Designing a minibinder for an Amycolatopsis anti-sigma factor antagonist

The target is an anti-sigma factor antagonist from Amycolatopsis.

Target sequence: MLIVDGDLDLHTAPAARQAIEAALSRRPRRLIVDLTHVQFLNSAGLEVLLAAHRKAAPHTDFRLVATTRTVFRPLQITGLHEQLIIHGSRSAAIATSAGTDDDSPARRPRPGH

Starting binder sequence: PPSLKELIEIVADAPRIYLEEGEDLAALLDERERFVREEVEDETHKSILLNFIKRLRGFKEEELKEALYYNGPNN

All structures and binding effects here are computed, not measured.

1. Q: Are H45→Y, G58→K and N75→Q together favourable or unfavourable for binding? A: Favourable, as predicted against the starting design. In binder helix 3, Y45 trades histidine's hydrogen bond with target R54 for packing against target L50, a plausible partner for an aromatic ring. K58 has no lasting contact, and position 75 leaves target F40 to graze N42. No substitution can take sole credit, and all three carry forward into the incumbent, the best design so far.

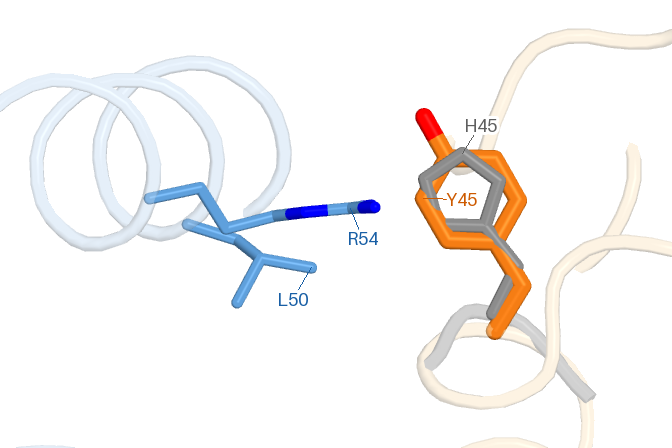
H45→Y beside target L50 and R54, with the old side chain gray, the new one orange and target residues blue. In every panel, a dashed line is a polar contact in that particular model; the description keeps to bonds found in a majority of the models.

2. Q: What is the effect of S47→L with I48→H on binding? A: Negative, in the prediction, so the incumbent stays. Binder I48 rests against target L50, L80 and Q83. Histidine keeps both leucines and exchanges Q83 for T78, but its polar ring may suit this greasy patch less well. Binder position 47 only brushes target Q83 either way, though it could share the blame.

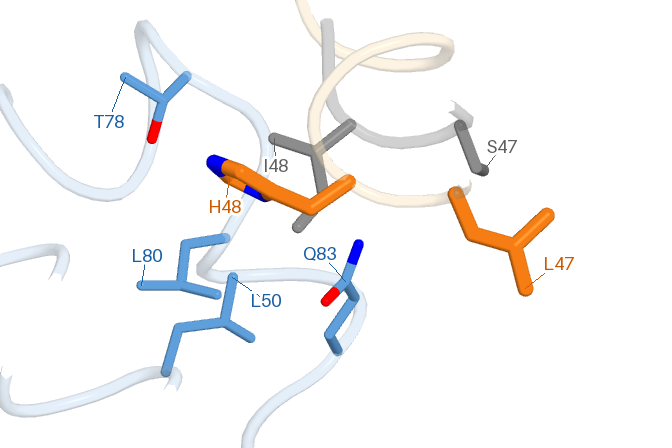
I48→H and S47→L with target L50, T78, L80 and Q83.

3. Q: How does binding fare with F59→M and E66→H? A: Predicted binding is greatly impaired, and both are dropped. In the incumbent, F59 leans on target I77, while E66 in helix 4 forms salt bridges with target R69 and R73. Removing a negative charge beside two arginines is a likely cost, but the variant cannot be placed reliably, so its contacts are unknown.

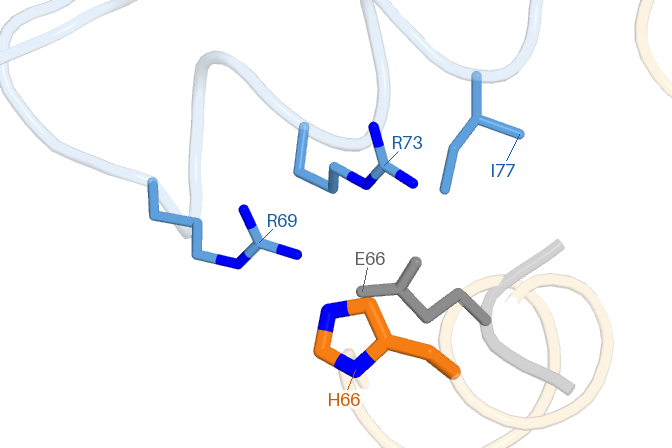
E66→H, with the variant laid onto the earlier pose, near target R69, R73 and I77.

4. Q: A colleague asks whether K5→R with I48→W binds more or less strongly than the incumbent. Which is it? A: Neither; predicted binding is comparable, and the incumbent stays. Binder R5 keeps lysine's partners and adds a backbone hydrogen bond to target E47. Binder W48 still covers target L50, L80 and Q83, and also hydrogen bonds to the backbone of T78. The patch seems to accept a larger hydrophobic group, with no evident gain.

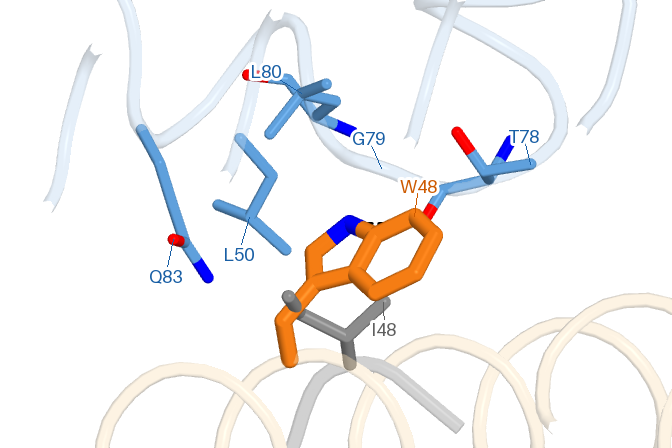
I48→W among target L50, T78, G79, L80 and Q83.

5. Q: What does E66→V do to affinity? A: It lowers predicted affinity and is not kept. Valine cannot form glutamate's salt bridges with target R69 and R73. It finds no stable partner, and the binder adopts a different pose. This lone substitution suggests that the acidic side chain helps hold the binder in position.

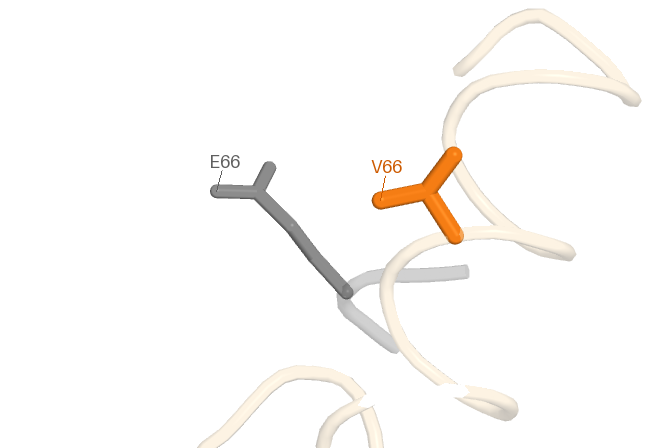
E66→V, with the old binder laid onto the new pose.

6. Q: Does I8→L with E63→N make a better, worse or equivalent binder? A: A far worse one, by prediction, and neither is retained. The incumbent's I8 sits against target S43, and its E63 forms a salt bridge with target R73. Losing that charge pair could matter, as could reshaping position 8, but the variant has no trustworthy pose to inspect.

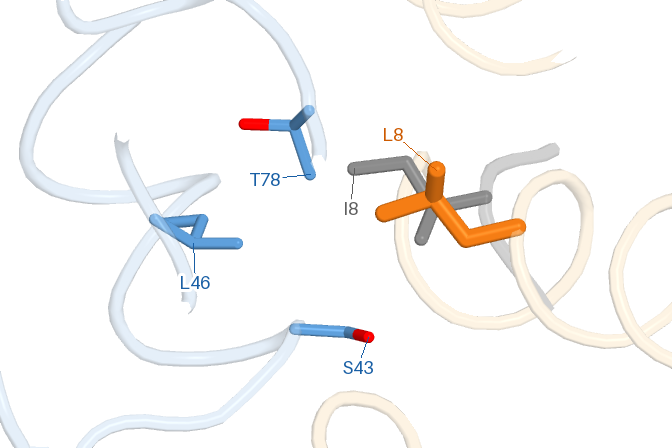
I8→L near target S43, L46 and T78.

7. Q: Is G72→N favourable or unfavourable for binding? A: It is predicted to be favourable and joins the incumbent. Neither residue at this loop position holds a target contact. Elsewhere, binder K5, E9 and Q75 gain hydrogen bonds to target E47, S43 and N42 respectively, while binder Y70 leaves target I77. Replacing flexible glycine may steady the loop, but no direct contact explains the gain.

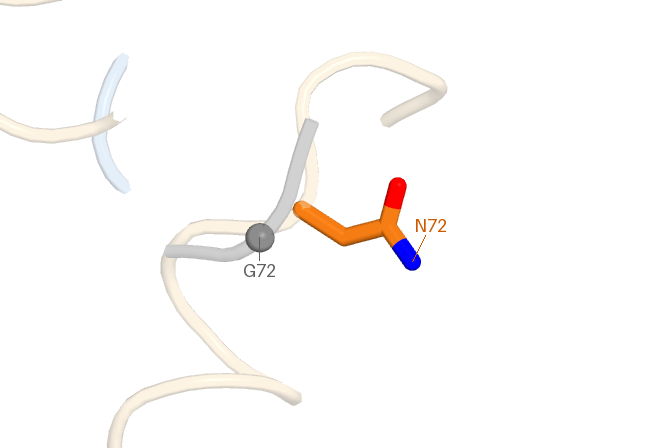
G72→N, with no target residue close enough to draw.

8. Q: What effect does N71→F have on binding? A: A positive one, as computed, and F71 is carried forward. Asparagine in binder helix 4 only skims target S43, L46, I77 and T78. Phenylalanine packs against all four, plus N42 and P74. The ring probably fills a partly hydrophobic hollow that the small amide leaves open, outweighing the loss of some backbone hydrogen bonds elsewhere.

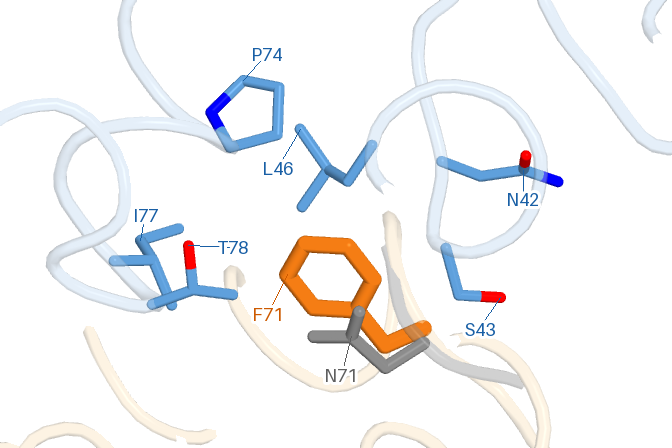
N71→F among target N42, S43, L46, P74, I77 and T78.

9. Q: What is the binding outcome of I8→L with L64→I? A: Modelled binding is impaired, so the incumbent holds. Binder position 8 touches target S43 and L46 with either side chain, and position 64 has no persistent target contact. Binder F71 loses target N42, while binder Q75 gains target F40. These small shifts do not explain the decline.

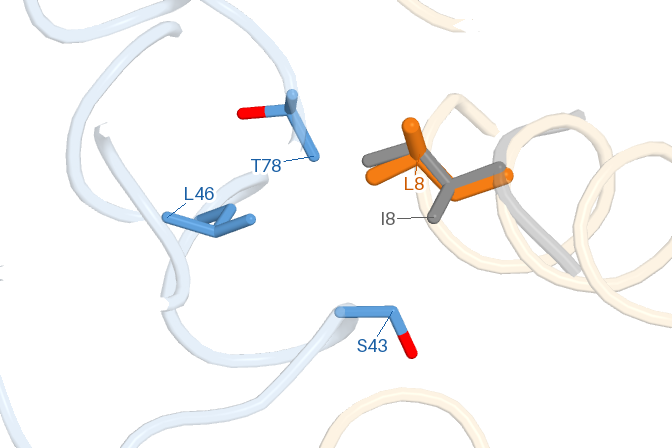
I8→L alongside target S43, L46 and T78.

10. Q: What should a colleague expect from D42→Y, R55→N and F71→N, compared with the incumbent? A: Much weaker predicted binding, so all three are discarded. They remove the charges that pair binder D42 with target R54 and binder R55 with target E82, along with the ring that covers target L46, P74 and I77. No dependable pose emerges, and the damage cannot be divided among them.

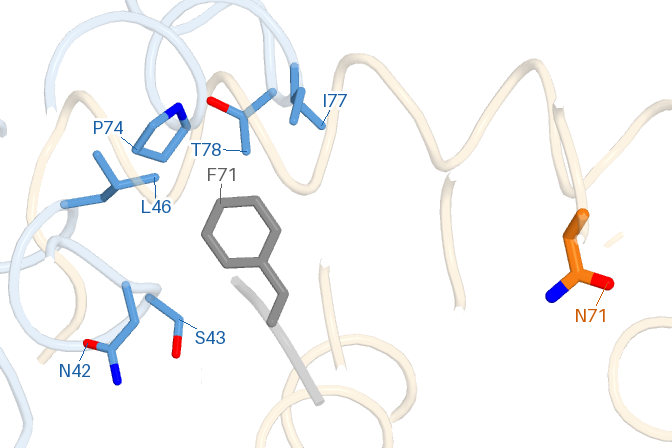
F71→N, with the variant laid onto the earlier pose, near target L46, P74, I77 and T78.

11. Q: What do L4→F and D13→E do to affinity? A: They raise predicted affinity, and both enter the incumbent. In binder helix 1, F4 keeps leucine's contacts with target E47 and L50 and also reaches L46. Binder S3 and the backbones of F4 and K5 gain hydrogen bonds to target E47. Position 13 has no steady partner, so the larger hydrophobic ring is the likelier cause, although it is not tested alone.

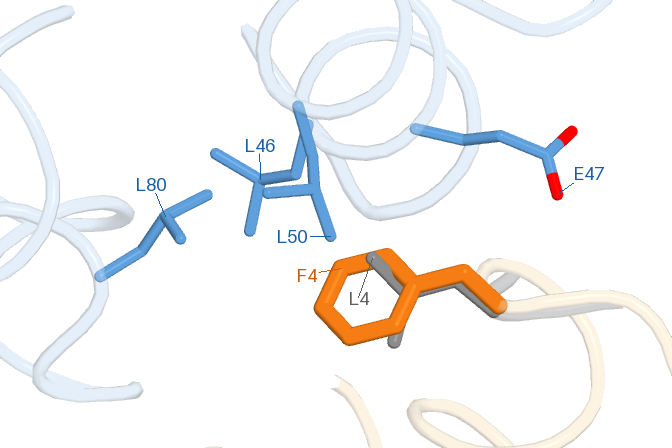
L4→F with target L46, E47, L50 and L80.

12. Q: Is the F59→W variant a better, worse or equivalent binder? A: Far worse, according to the prediction, and it is set aside. Either ring in this binder loop lies against target I77. Binder R55 loses its hydrogen bond to the I77 backbone, which hardly explains so large a drop. The bulkier tryptophan may be difficult to accommodate.

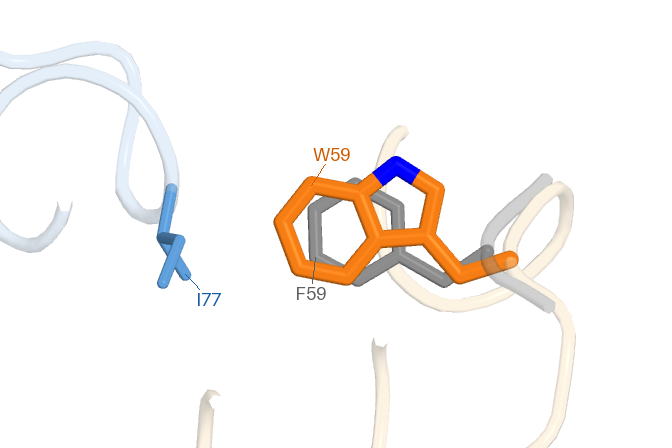
F59→W beside target I77.

13. Q: Is Y70→M favourable or unfavourable for binding? A: Unfavourable, as modelled, so tyrosine stays. From binder helix 4, Y70 spans target F40, R73, P74 and I77. Methionine keeps the last three but loses F40, and the binder's neighbouring F71 slips off I77. A broad, rigid ring probably bridges this surface better than a flexible chain.

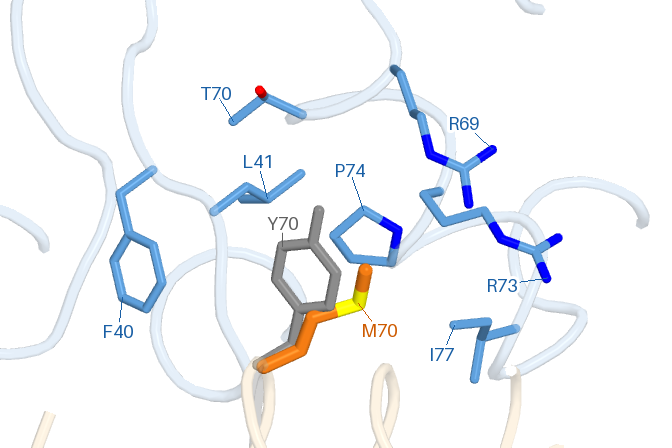
Y70→M with target residues including F40, R73, P74 and I77.

14. Q: What is the effect of T44→I with F59→M? A: Neutral for predicted binding, leaving the incumbent in place. Binder I44 still touches target R54, and binder M59 still touches target I77. Binder R55 again loses its bond to the I77 backbone, now without a net penalty, which favors bulk as the trouble with W59. Methionine's apparent tolerance also points toward E66→H as the main cost in variant 3.

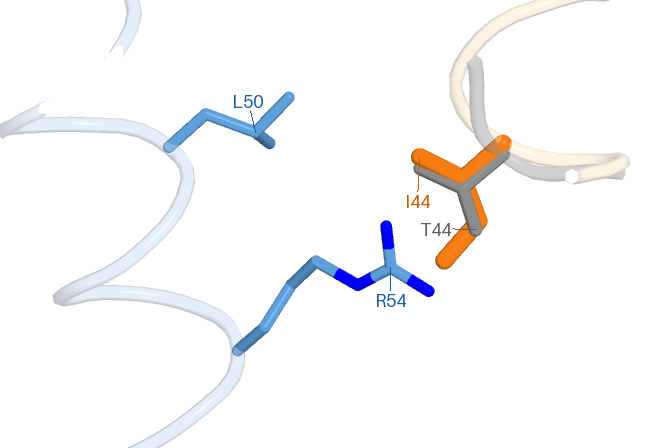
T44→I near target L50 and R54.

15. Q: How does binding respond to E9→H, Y70→M and F71→I? A: Computed binding is severely impaired, and none is kept. Binder H9 preserves a hydrogen bond to target S43 but loses the packing there. Binder M70 holds only target P74, and I71 makes no lasting contact. Stripping both rings from helix 4 probably costs the most, though H9 may contribute.

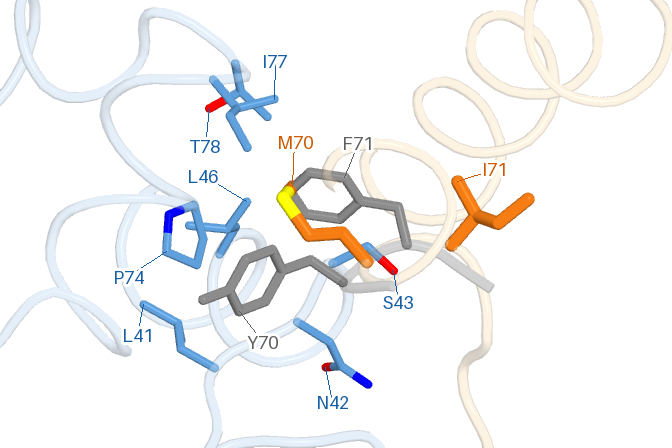
Y70→M and F71→I with target residues including L46, P74, I77 and T78.

16. Q: A colleague wants an opinion on K5→I with R55→F. How does it compare with the incumbent? A: It is predicted to bind far more weakly and is dropped. Binder R55, in helix 3, hydrogen bonds to the backbones of target Q76 and I77 and pairs with E82. Phenylalanine lies against target I77, T78 and G79 but cannot supply those polar links, a likely cause of the drop. Binder I5 keeps lysine's packing but loses the backbone bond to target E47, and binder S3 and E9 lose hydrogen bonds too.

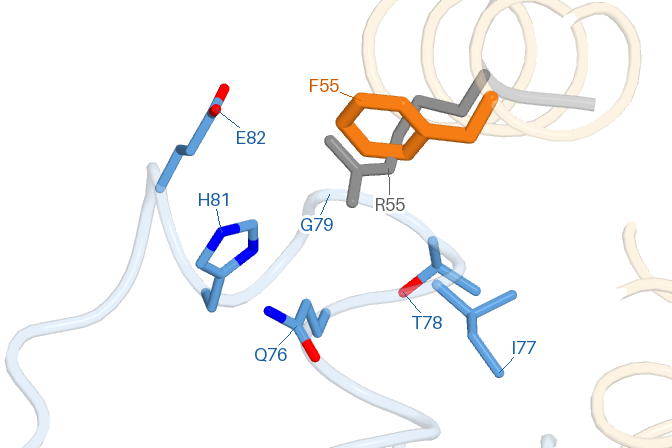
R55→F with target residues including Q76, I77, T78, G79 and E82.

17. Q: What do S3→Y, K5→I and T44→W do to affinity? A: They lower predicted affinity, and the incumbent stands. Binder positions 3 and 5 both lose hydrogen bonds to target E47. Binder W44 spreads over target L50, H53 and R54 and hydrogen bonds to Q83, while binder I48 loses touch with Q83. The added coverage may fail to offset the losses around target E47, or may itself be unhelpful.

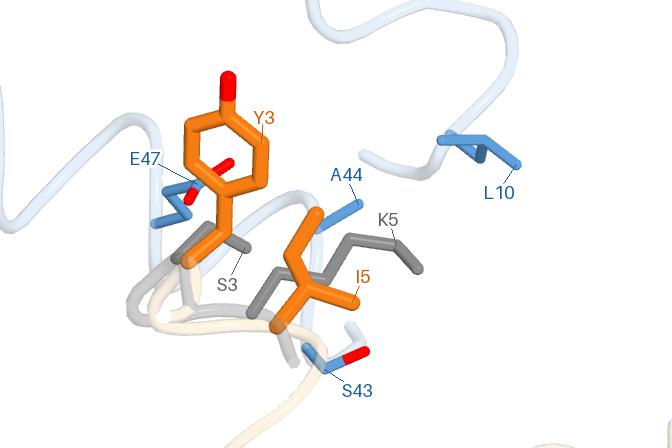
K5→I and S3→Y near target L10, S43, A44 and E47.

18. Q: Does D42→E give a better, worse or equivalent binder? A: An equivalent one, by prediction, so D42 remains. Either acid in this binder loop forms a salt bridge with target R54, and the longer glutamate adds packing against it. With the charge pair intact, the extra length seems to matter little.

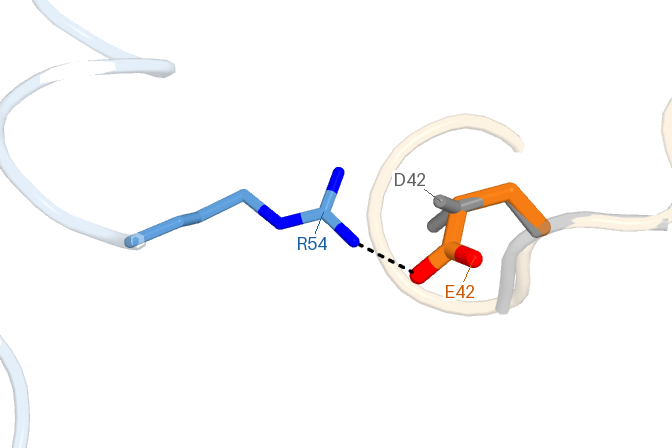
D42→E beside target R54.

The overall best is variant 11, whose predicted binding is far better than the starting design's and whose interface is modelled with confidence. It carries L4→F, D13→E, H45→Y, G58→K, N71→F, G72→N and N75→Q.

Final binder sequence: PPSFKELIEIVAEAPRIYLEEGEDLAALLDERERFVREEVEDETYKSILLNFIKRLRKFKEEELKEALYYFNPNQ

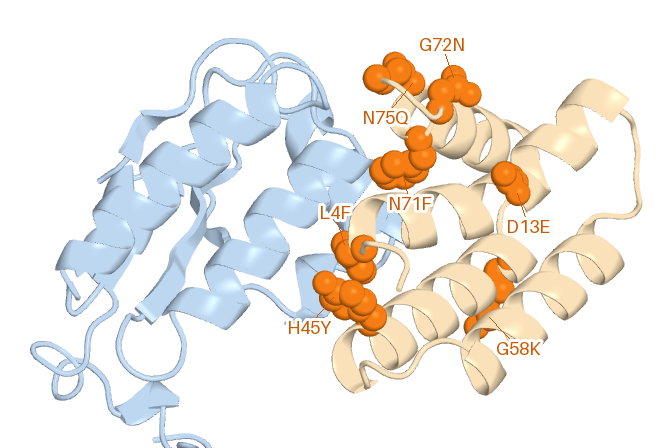
The final complex, with the target pale blue, the binder pale orange and side chains that differ from the start as orange spheres.

What does this target want from a binder? The predictions favor aromatic rings over its hydrophobic surface. Binder F71, against target L46, P74 and I77, has the clearest support, along with binder Y70, which reaches target F40. Binder F4 and Y45 meet target L50, though each arrives with other substitutions. Hydrophobic side chains at binder positions 48, 52 and 59 complete the cover over target L50, L80 and I77. Away from direct contact, asparagine is favored over glycine at binder position 72.

Around that core, the predictions favor matched charges and hydrogen bonds: acids at binder positions 63 and 66 facing the target's R69 and R73 patch, either acid at 42 for target R54, and arginine at 55 for target E82 and the nearby backbone. They also favor keeping the hydrogen bonds from binder positions 3 to 5 to target E47. Among these, only E66 has its value shown by a lone substitution.

The changes to avoid, on these predictions, are removing the rings at binder positions 70 and 71, neutralising the salt bridges, enlarging F59 to tryptophan and, less certainly, placing histidine at 48 or leucine at 8.